Binder substitutions against a putative Fis-like DNA-binding protein

A tyrosine, set among smaller side chains on a helix, was the most distinctive residue of the site examined on a putative Fis-like DNA-binding protein from Chromatiaceae. All structures and effects on binding described here were computed by a prediction model, and none was measured.

Target sequence: MNDGQSSGVPDFQEHEHEHESDQQSSQHPPLRECVRIALRSYLCSMGDHDIQGLYRLVMDEVEQPMLEAVLEHTKGNQCAAAEVLGISRGTLRKKLKKSAGQP

Starting minibinder, 65 residues: SNPHFMSPKEFARFIALLLGVLLGDEEAIKAAEEMVEKIEKGEYKEEMKEPVEELKEILKALAAQ

Modelled complex:
């Protein structure tokens, strides 16, 4: 009697070639670590030089392509884009005005 | 050929390129390759070479897929 158990086990591989599994992921560190290393190195390179406004400069640069990509995915639907981003629609509109340079 | 300080705006661009490359954005990948060349040629302070090694590993991983 092989009705439920023998037929329920897929003999196909659910994930891709195992040769590309966990060991390949160690070659691209997560964004979080890349940012940490880059910021540490940048600050070191600047030494005692004054750096102001770095937070907003970085956030504006990262935010703009993220907003554009999500809006392309949602075909301009701001409510859907806000849901993908996990922010309110009002917040999204404010950020889009800043990215577009609208008065 | 004196190395330059990377302006905060240029650094912000570097950070954005990290994100774009990780997301597989082709334009970001091209720009990242150009940034890697500039840093490796010594256009910026030596400390910027360490983060570029991380970016190069990401670029290699993408090219291998």
């Amino acid at each position: 009697m092989n009705d439920g158990q023998s037929s329920g086990v897929p003999d196909f591989q659910e994930h891709e070639h195992e040769h590309e599994s966990d060991q390949q992921s160690s070659q691209h560190p997560p964004l979080r670590e890349c940012v940490r290393i880059a910021l540490r190195s940048y600050l070191c390179s600047m030494g005692d030089h004054d750096i102001q406004g770095l937070y907003r400069l970085v956030m504006d640069e990262v935010e703009q392509p993220m907003l554009e990509a999500v809006l392309e995915h949602t075909k301009g639907n701001q409510c859907a884009a806000a849901e993908v981003l996990g922010i309110s629609r009002g917040t999204l509109r404010k950020k889009l005005k800043k990215s577009a340079g609208q008065p | 050929s004196n190395p330059h300080f990377m302006s905060p705006k240029e650094f912000a661009r570097f950070i954005a390129l990290l994100l774009g490359v990780l997301l597989g954005d082709e334009e970001a990948i091209k720009a990242a390759e150009e940034m890697v060349e500039k840093i490796e040629k010594g256009e910026y302070k030596e400390e910027m070479k360490e983060p570029v090694e991380e970016l190069k590993e990401i670029l290699k991983a993408l090219a291998a897929q």

The binder's first helix lay against this tyrosine, target Tyr42, and the neighbouring hydrophobic surface, while its third helix ran along the target from Ser45 to His28. Each candidate carried substitutions in the binder and was compared with its parent, the best design up to that point.

The first candidate carried Ala12Lys, at a first-helix position whose methyl group sat against target Leu57, Val58 and Glu61. Predicted affinity decreased sharply, and the model could not place the binder reliably. Although lysine might have paired with Glu61, its long, charged side chain probably did not fit the space.

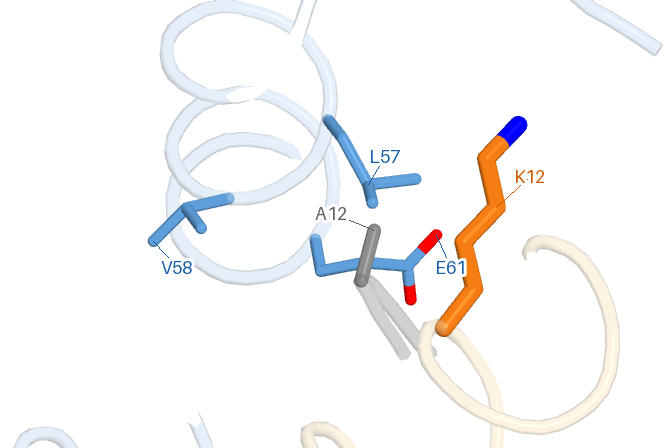
Binder Ala12Lys is shown with the old side chain in gray, the new one in orange, and target Leu57, Val58 and Glu61 in blue. The close-ups each come from a single predicted structure, whose polar contacts are dashed; the text goes by what most predictions agree on, which may be fewer bonds.

Ile58Thr altered a third-helix residue that touched target His28. The modelled interface deteriorated. Threonine still reached His28, so the contacts did not explain the result, although a hydroxyl group may have been unwelcome in a partly buried position.

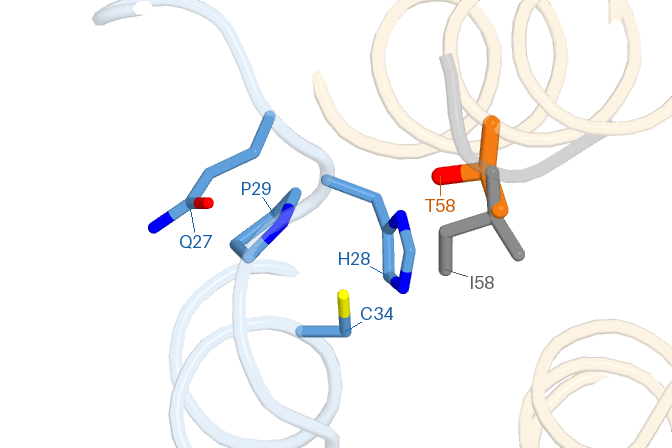
Binder Ile58Thr is shown beside target Gln27, His28, Pro29 and Cys34.

In the binder's opening loop, Phe5Glu replaced a ring that rested on target Ser45, Met46 and His49. The substitution was predicted to be harmful. Glutamate kept the Met46 contact and formed a hydrogen bond to His49 but lost Ser45, suggesting that the polar bond did not compensate for the ring's broad surface.

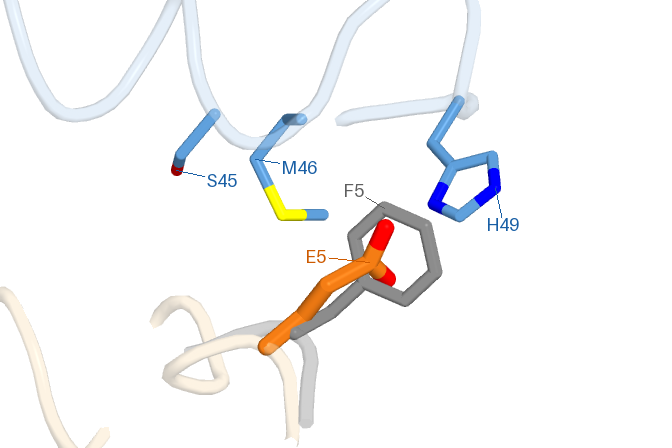
Binder Phe5Glu is shown with target Ser45, Met46 and His49.

The next candidate combined Ser7Ala, Ala12Phe and Glu57Leu. Binder Ser7 and Glu57 only grazed target Tyr42 and Gln27, respectively, whereas Ala12 nestled against target Leu57, Val58 and Glu61. By the model, this design was much less likely to bind, and it had no dependable placement. Crowding at position 12 would agree with the lysine result, but the substitutions were not separated.

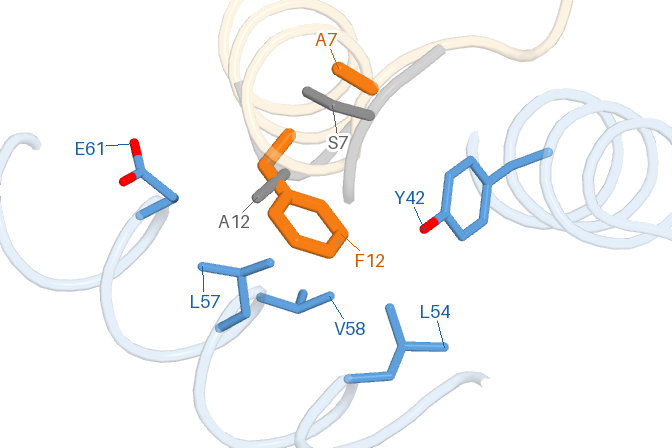
Binder Ala12Phe and Ser7Ala appear with target Tyr42, Leu57, Val58 and Glu61.

Phe5Tyr, Gly42Glu and Pro51Val were made together. Binder Phe5 covered target Ser45, Met46 and His49, binder Gly42 lay in a loop without lasting target contact, and Pro51 in the third helix met target Ala38 and Ser41. The modelled interface deteriorated severely. No trustworthy complex remained from which to identify the cause.

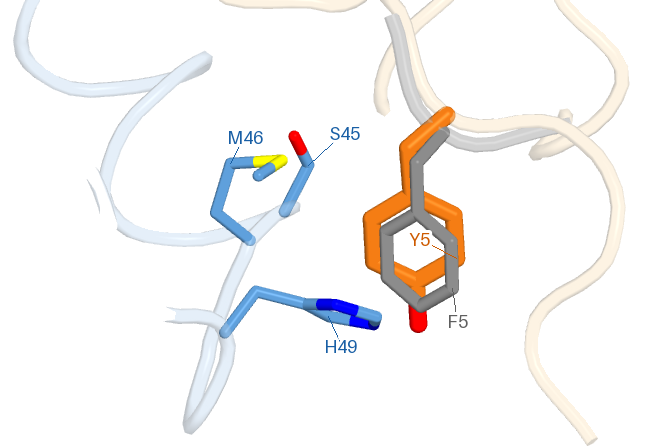
Binder Phe5Tyr appears with target Ser45, Met46 and His49.

Met6Arg, Phe11Leu and Ile15Pro changed the region around the tyrosine. Binder Met6 lay against target Tyr42 and made a backbone hydrogen bond to it, Phe11 contacted target Ala38, Leu39, Tyr42 and Val58, and Ile15 touched target Val35 and Val58. The set was predicted to be very harmful and left the binder's position uncertain. Proline lacks the amide hydrogen that a helix needs and may have distorted the first helix, though either other substitution could have contributed.

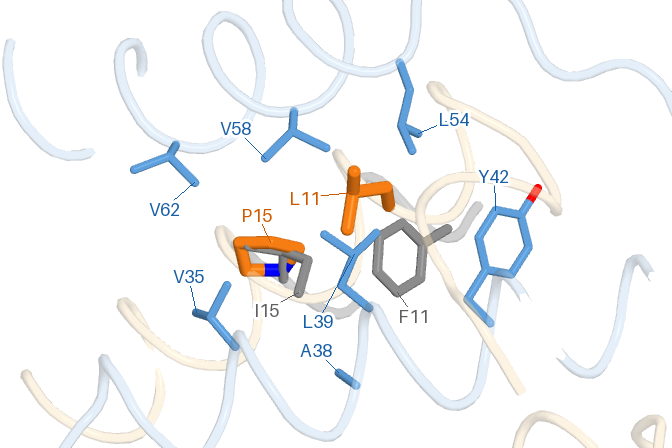
Binder Phe11Leu and Ile15Pro are overlaid on the parent's pose, with target Val35, Ala38, Leu39, Tyr42 and Val58.

Phe11Leu was then tested alone, replacing the ring that lay among target Ala38, Leu39, Tyr42 and Val58. A large decrease in predicted affinity followed, with no reliable docking. Hydrophobicity alone appeared insufficient, probably because leucine lacked the reach and flat face needed to span these residues.

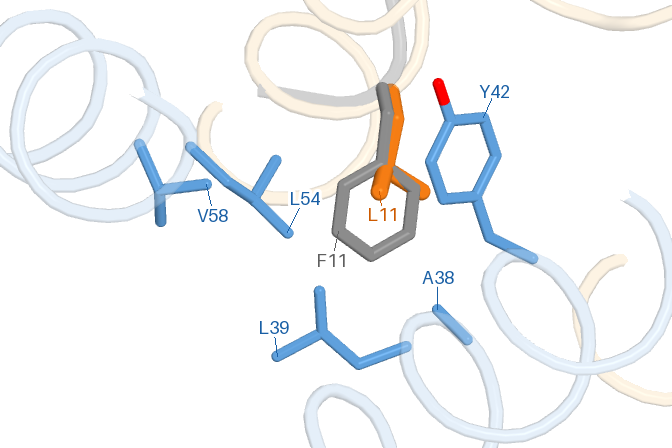
Binder Phe11Leu is shown among target Ala38, Leu39, Tyr42, Leu54 and Val58.

Another candidate joined Phe11Leu to Phe5Thr and Glu47Tyr. The two rings covered the target around Tyr42 and Met46, while binder Glu47 touched target Cys44 and Ser45 and made a backbone hydrogen bond to target Ser41. The model rated binding far less likely and found no convincing arrangement. Phe11Leu had done as much alone, so little could be inferred about its companions.

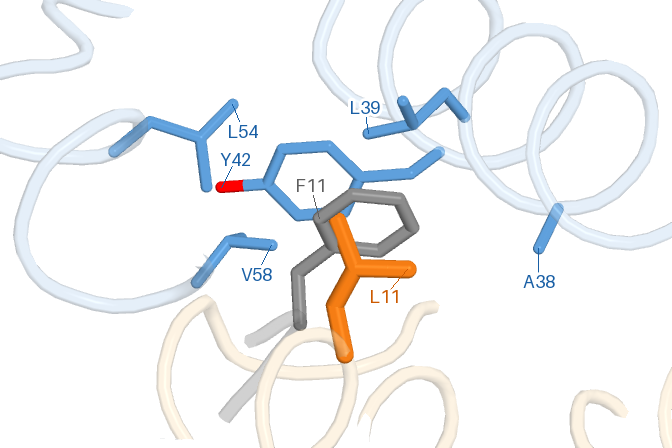
This candidate's Phe11Leu is drawn with target Ala38, Leu39, Tyr42, Leu54 and Val58.

Met6Asn, Ala16Leu and Glu57Ser followed. Binder Met6 adjoined target Tyr42, Ala16 in the first helix faced target Glu61 and Val62, and Glu57 brushed target Gln27. Predicted affinity fell steeply, and the complex was poorly defined. Leucine may have been too bulky between the helices, or the tyrosine may have needed the methionine's cover.

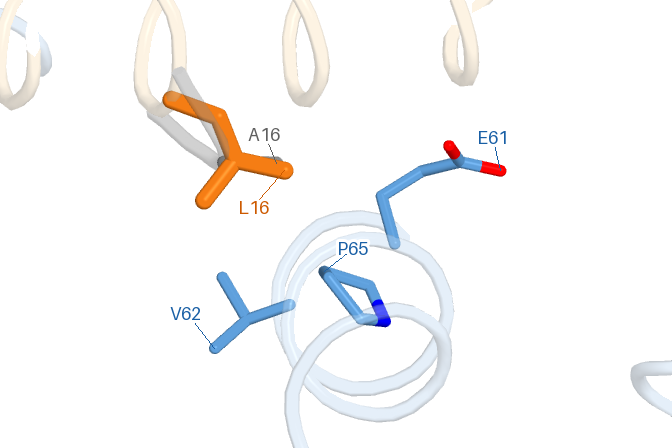
Binder Ala16Leu is shown facing target Glu61, Val62 and Pro65.

Phe5Asn, Pro8Phe and Leu18Val affected the opening loop and first helix. Binder Phe5 lay on the patch around target Met46, Pro8 touched target Ile51, and Leu18 reached target Cys34. The combination was predicted to be strongly harmful. Without a credible bound structure, added bulk at position 8 could not be distinguished from lost hydrophobic surface at the other positions.

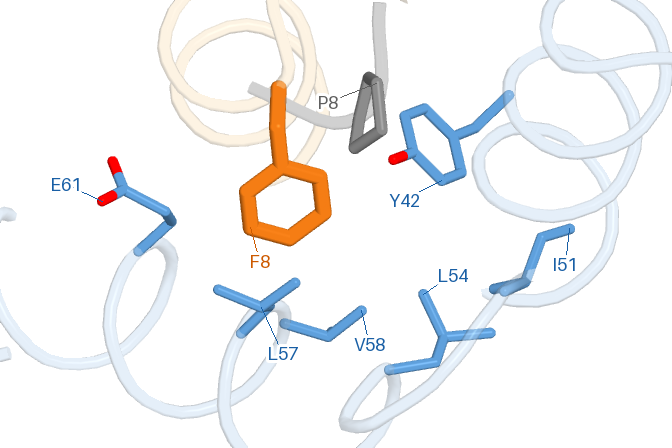
Binder Pro8Phe appears with target Tyr42, Ile51, Leu54 and Leu57.

Leu22Phe changed a residue late in the first helix that contacted target Leu31. The modelled interface improved, and this candidate became the parent. The ring retained Leu31 and added target His28, Pro30 and Cys34, apparently filling a space where the target's loop met its helix.

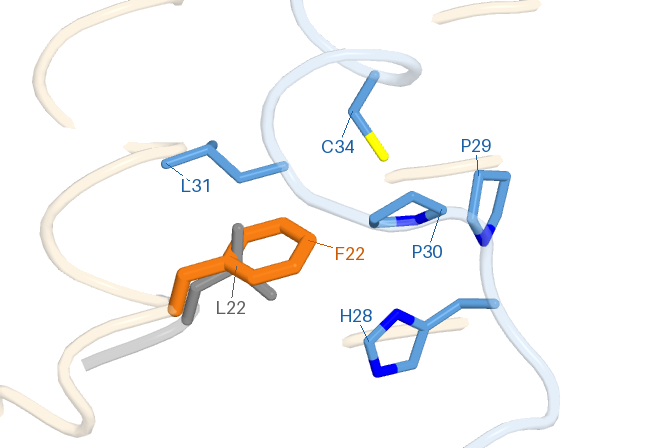
Binder Leu22Phe is shown with target His28, Pro29, Pro30, Leu31 and Cys34.

The new parent received Lys9Phe, Ala16Asn and Met48Val. Binder Lys9 had marginal contact with target Leu57, Ala16 touched target Glu61, and Met48 in the third helix lay on target Ser41 and Tyr42. Predicted affinity decreased greatly. The binder shifted, with Asn16 hydrogen bonding to the backbone of target Glu61, Val48 meeting target Ser45 and Phe9 only skimming the surface. Binder Leu62 gained target His28, but Phe5 lost target Met46, and binder Lys45 and Glu47 lost target Ser45. A larger residue at 16 or a shorter one at 48 could have caused the movement.

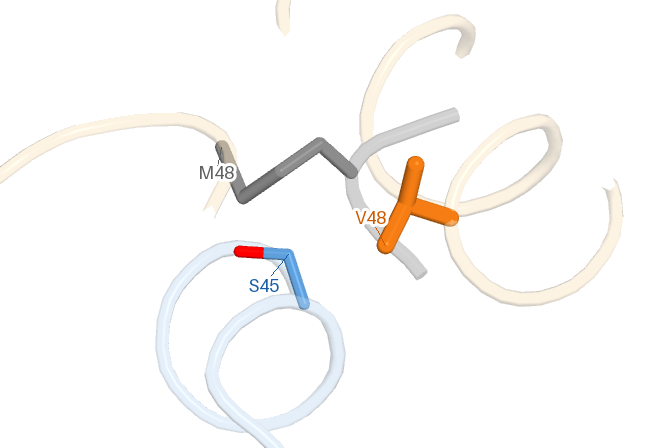
Binder Met48Val is shown near target Ser45, with the parent overlaid on the candidate's pose.

Phe5Gln, Leu18Ala and Leu19Met were tried next. In the parent, Phe5 touched target Met46, Leu18 contacted target Leu31, Cys34 and Val35, and Leu19 met target Val62. This candidate was far less likely to bind, by the model, and could not be positioned with confidence. Removal of hydrophobic surface at positions 5 and 18 was a plausible cause, though not an isolated one.

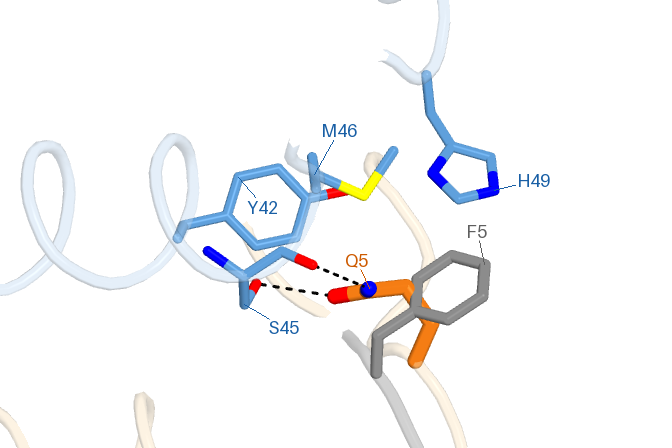
Binder Phe5Gln is drawn with target Tyr42, Ser45, Met46 and His49.

Ala16Gly, Leu19Val and Pro51Ala each made a residue smaller. Binder Ala16 had touched target Glu61, Leu19 target Val62, and Pro51 target Ala38 and Ser41. Predicted affinity increased, and all three were carried forward. Gly16 made only light contact, Val19 engaged target Leu31, Val62 and Pro65, and Ala51 kept target Ala38 while forming a backbone hydrogen bond to Ser41. Binder Pro8 and Leu23 gained target Ile51 and Pro65, respectively, Met48 exchanged target Ser41 for Ser45, and Glu50 lost target Ile37. The smaller residues may together have let the helices settle closer.

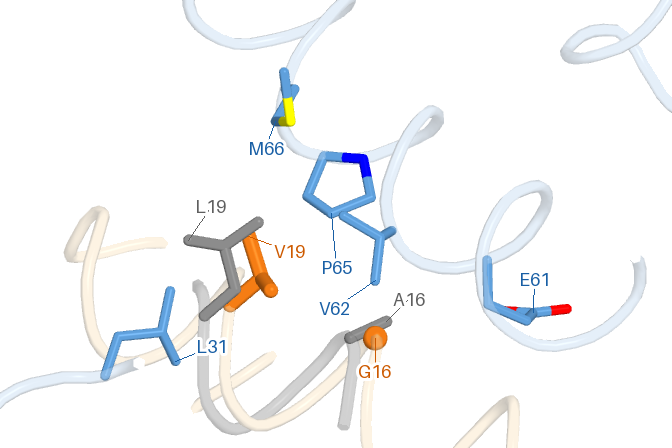
Binder Leu19Val and Ala16Gly appear with target Leu31, Glu61, Val62, Pro65 and Met66.

Arg13Glu, Leu18Val and Leu23Asn all lay in the first helix. Binder Arg13 leaned on target Glu61, Leu18 on target Cys34 and Val35, and Leu23 on target Pro65 and Ala69. The modelled interface deteriorated markedly. Glu13 put a negative charge near target Glu61, Val18 scarcely reached target Leu31 and Cys34, and Asn23 made no lasting contact. Repulsion and lost hydrophobic packing probably both contributed.

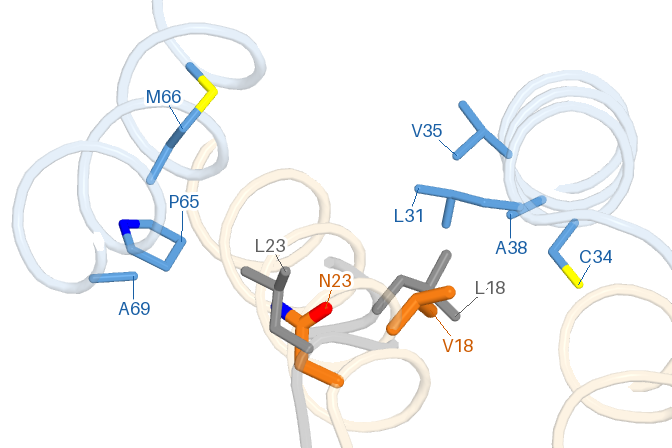
Binder Leu18Val and Leu23Asn are shown with target Leu31, Cys34, Val35, Pro65 and Ala69.

Phe22Tyr was combined with Lys45Pro and Glu47Asn. Binder Phe22 lay among target His28, Pro30, Leu31 and Cys34, the loop residue Lys45 touched target Ser45, and Glu47 touched target Cys44 and Ser45. The substitutions were predicted to be very harmful. Tyr22 formed hydrogen bonds to the backbone of target Pro29 and Leu31 but lost Cys34. Pro45 left the interface, Asn47 kept only target Ser45, and binder Met48 lost that serine, although Phe11 gained target Leu54. The new bonds apparently did not offset the thinner packing, but the tyrosine's own effect was unresolved.

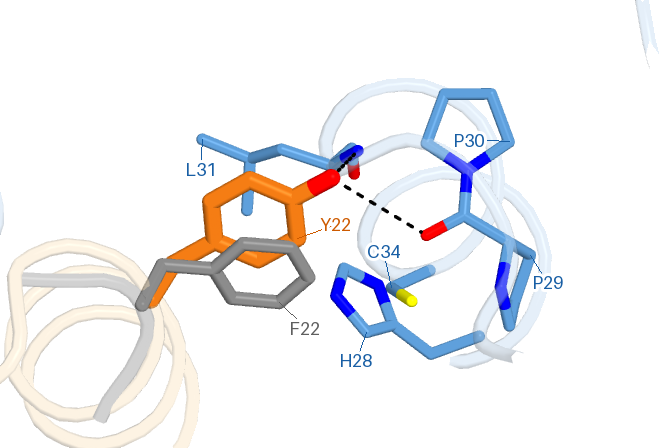
Binder Phe22Tyr is drawn with target His28, Pro29, Pro30, Leu31 and Cys34.

Phe5Tyr, Ala12Ile and Glu57Ser formed another candidate. Binder Phe5 contacted target Met46 and His49, Ala12 still faced target Leu57, Val58 and Glu61, and Glu57 had no consistent partner. Predicted affinity dropped sharply, and no well-defined complex emerged. Branched isoleucine probably crowded position 12, as inferred for lysine and phenylalanine, though Phe5Tyr had also appeared in an earlier unfavorable set.

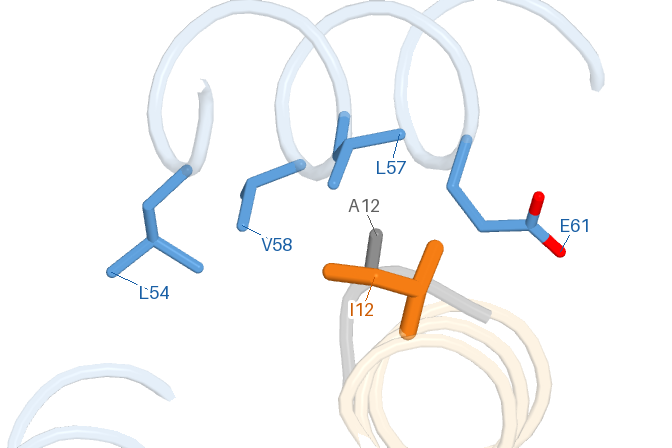
Binder Ala12Ile appears with target Leu54, Leu57, Val58 and Glu61.

Val21Gly, Ile58Ala and Lys60Glu were introduced together. Binder Ile58 touched target His28, while Val21 in the first helix and Lys60 in the third had no persistent target contact. The modelled interface improved, and the substitutions were kept. Ala58 met target Pro29, while Gly21 and Glu60 stayed off the interface. Binder Ala51 and Leu55 gained target Ile37 and Cys34, respectively, whereas Phe14 lost target Ala38, Leu18 lost target Cys34, and Glu54 approached the like charge of target Glu33. Unlike the polar, branched threonine tried earlier, alanine may have let the third helix lie closer, but its contribution was not isolated.

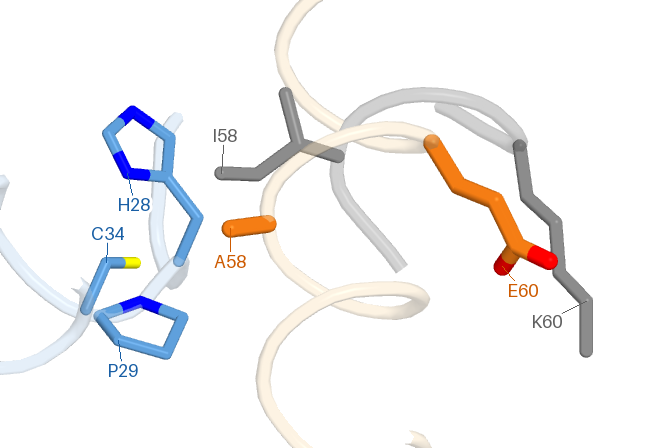
Binder Ile58Ala and Lys60Glu are shown with target His28, Pro29 and Cys34.

That candidate was the best overall, with a confidently modelled interface and a predicted affinity far above that of the starting design. It carried Ala16Gly, Leu19Val, Val21Gly, Leu22Phe, Pro51Ala, Ile58Ala and Lys60Glu.

Final sequence: SNPHFMSPKEFARFIGLLVGGFLGDEEAIKAAEEMVEKIEKGEYKEEMKEAVEELKEALEALAAQ

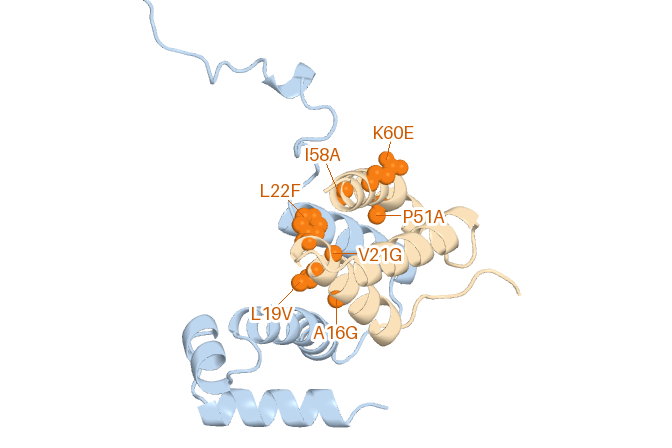
The whole final complex shows the target in pale blue, the binder in pale orange, and side chains that differ from the start as orange spheres.

The predictions favored a largely hydrophobic first helix with large and small side chains in specific places. Single substitutions supported phenylalanine at binder position 11 against target Tyr42 and Val58, at position 5 over target Met46 and His49, and at position 22 beside target Pro30 and Leu31. They also supported alanine at position 12, opposite target Leu57, Val58 and Glu61. Evidence from combinations was less direct, but favored glycine at 16, valine at 19, alanine at 51 and 58, leucine at 18 and 23, and methionine at 6 and 48 around the target's tyrosine.

The model disfavored enlarging binder position 12, replacing the ring at 11 with leucine or that at 5 with glutamate, and placing threonine at 58. Less certainly, it disfavored bulk at 16 and an acidic residue at 13 next to target Glu61. Candidates that gained side-chain hydrogen bonds while giving up packing fared worse, so close nonpolar fit appeared to be what the predictions favored most on this target.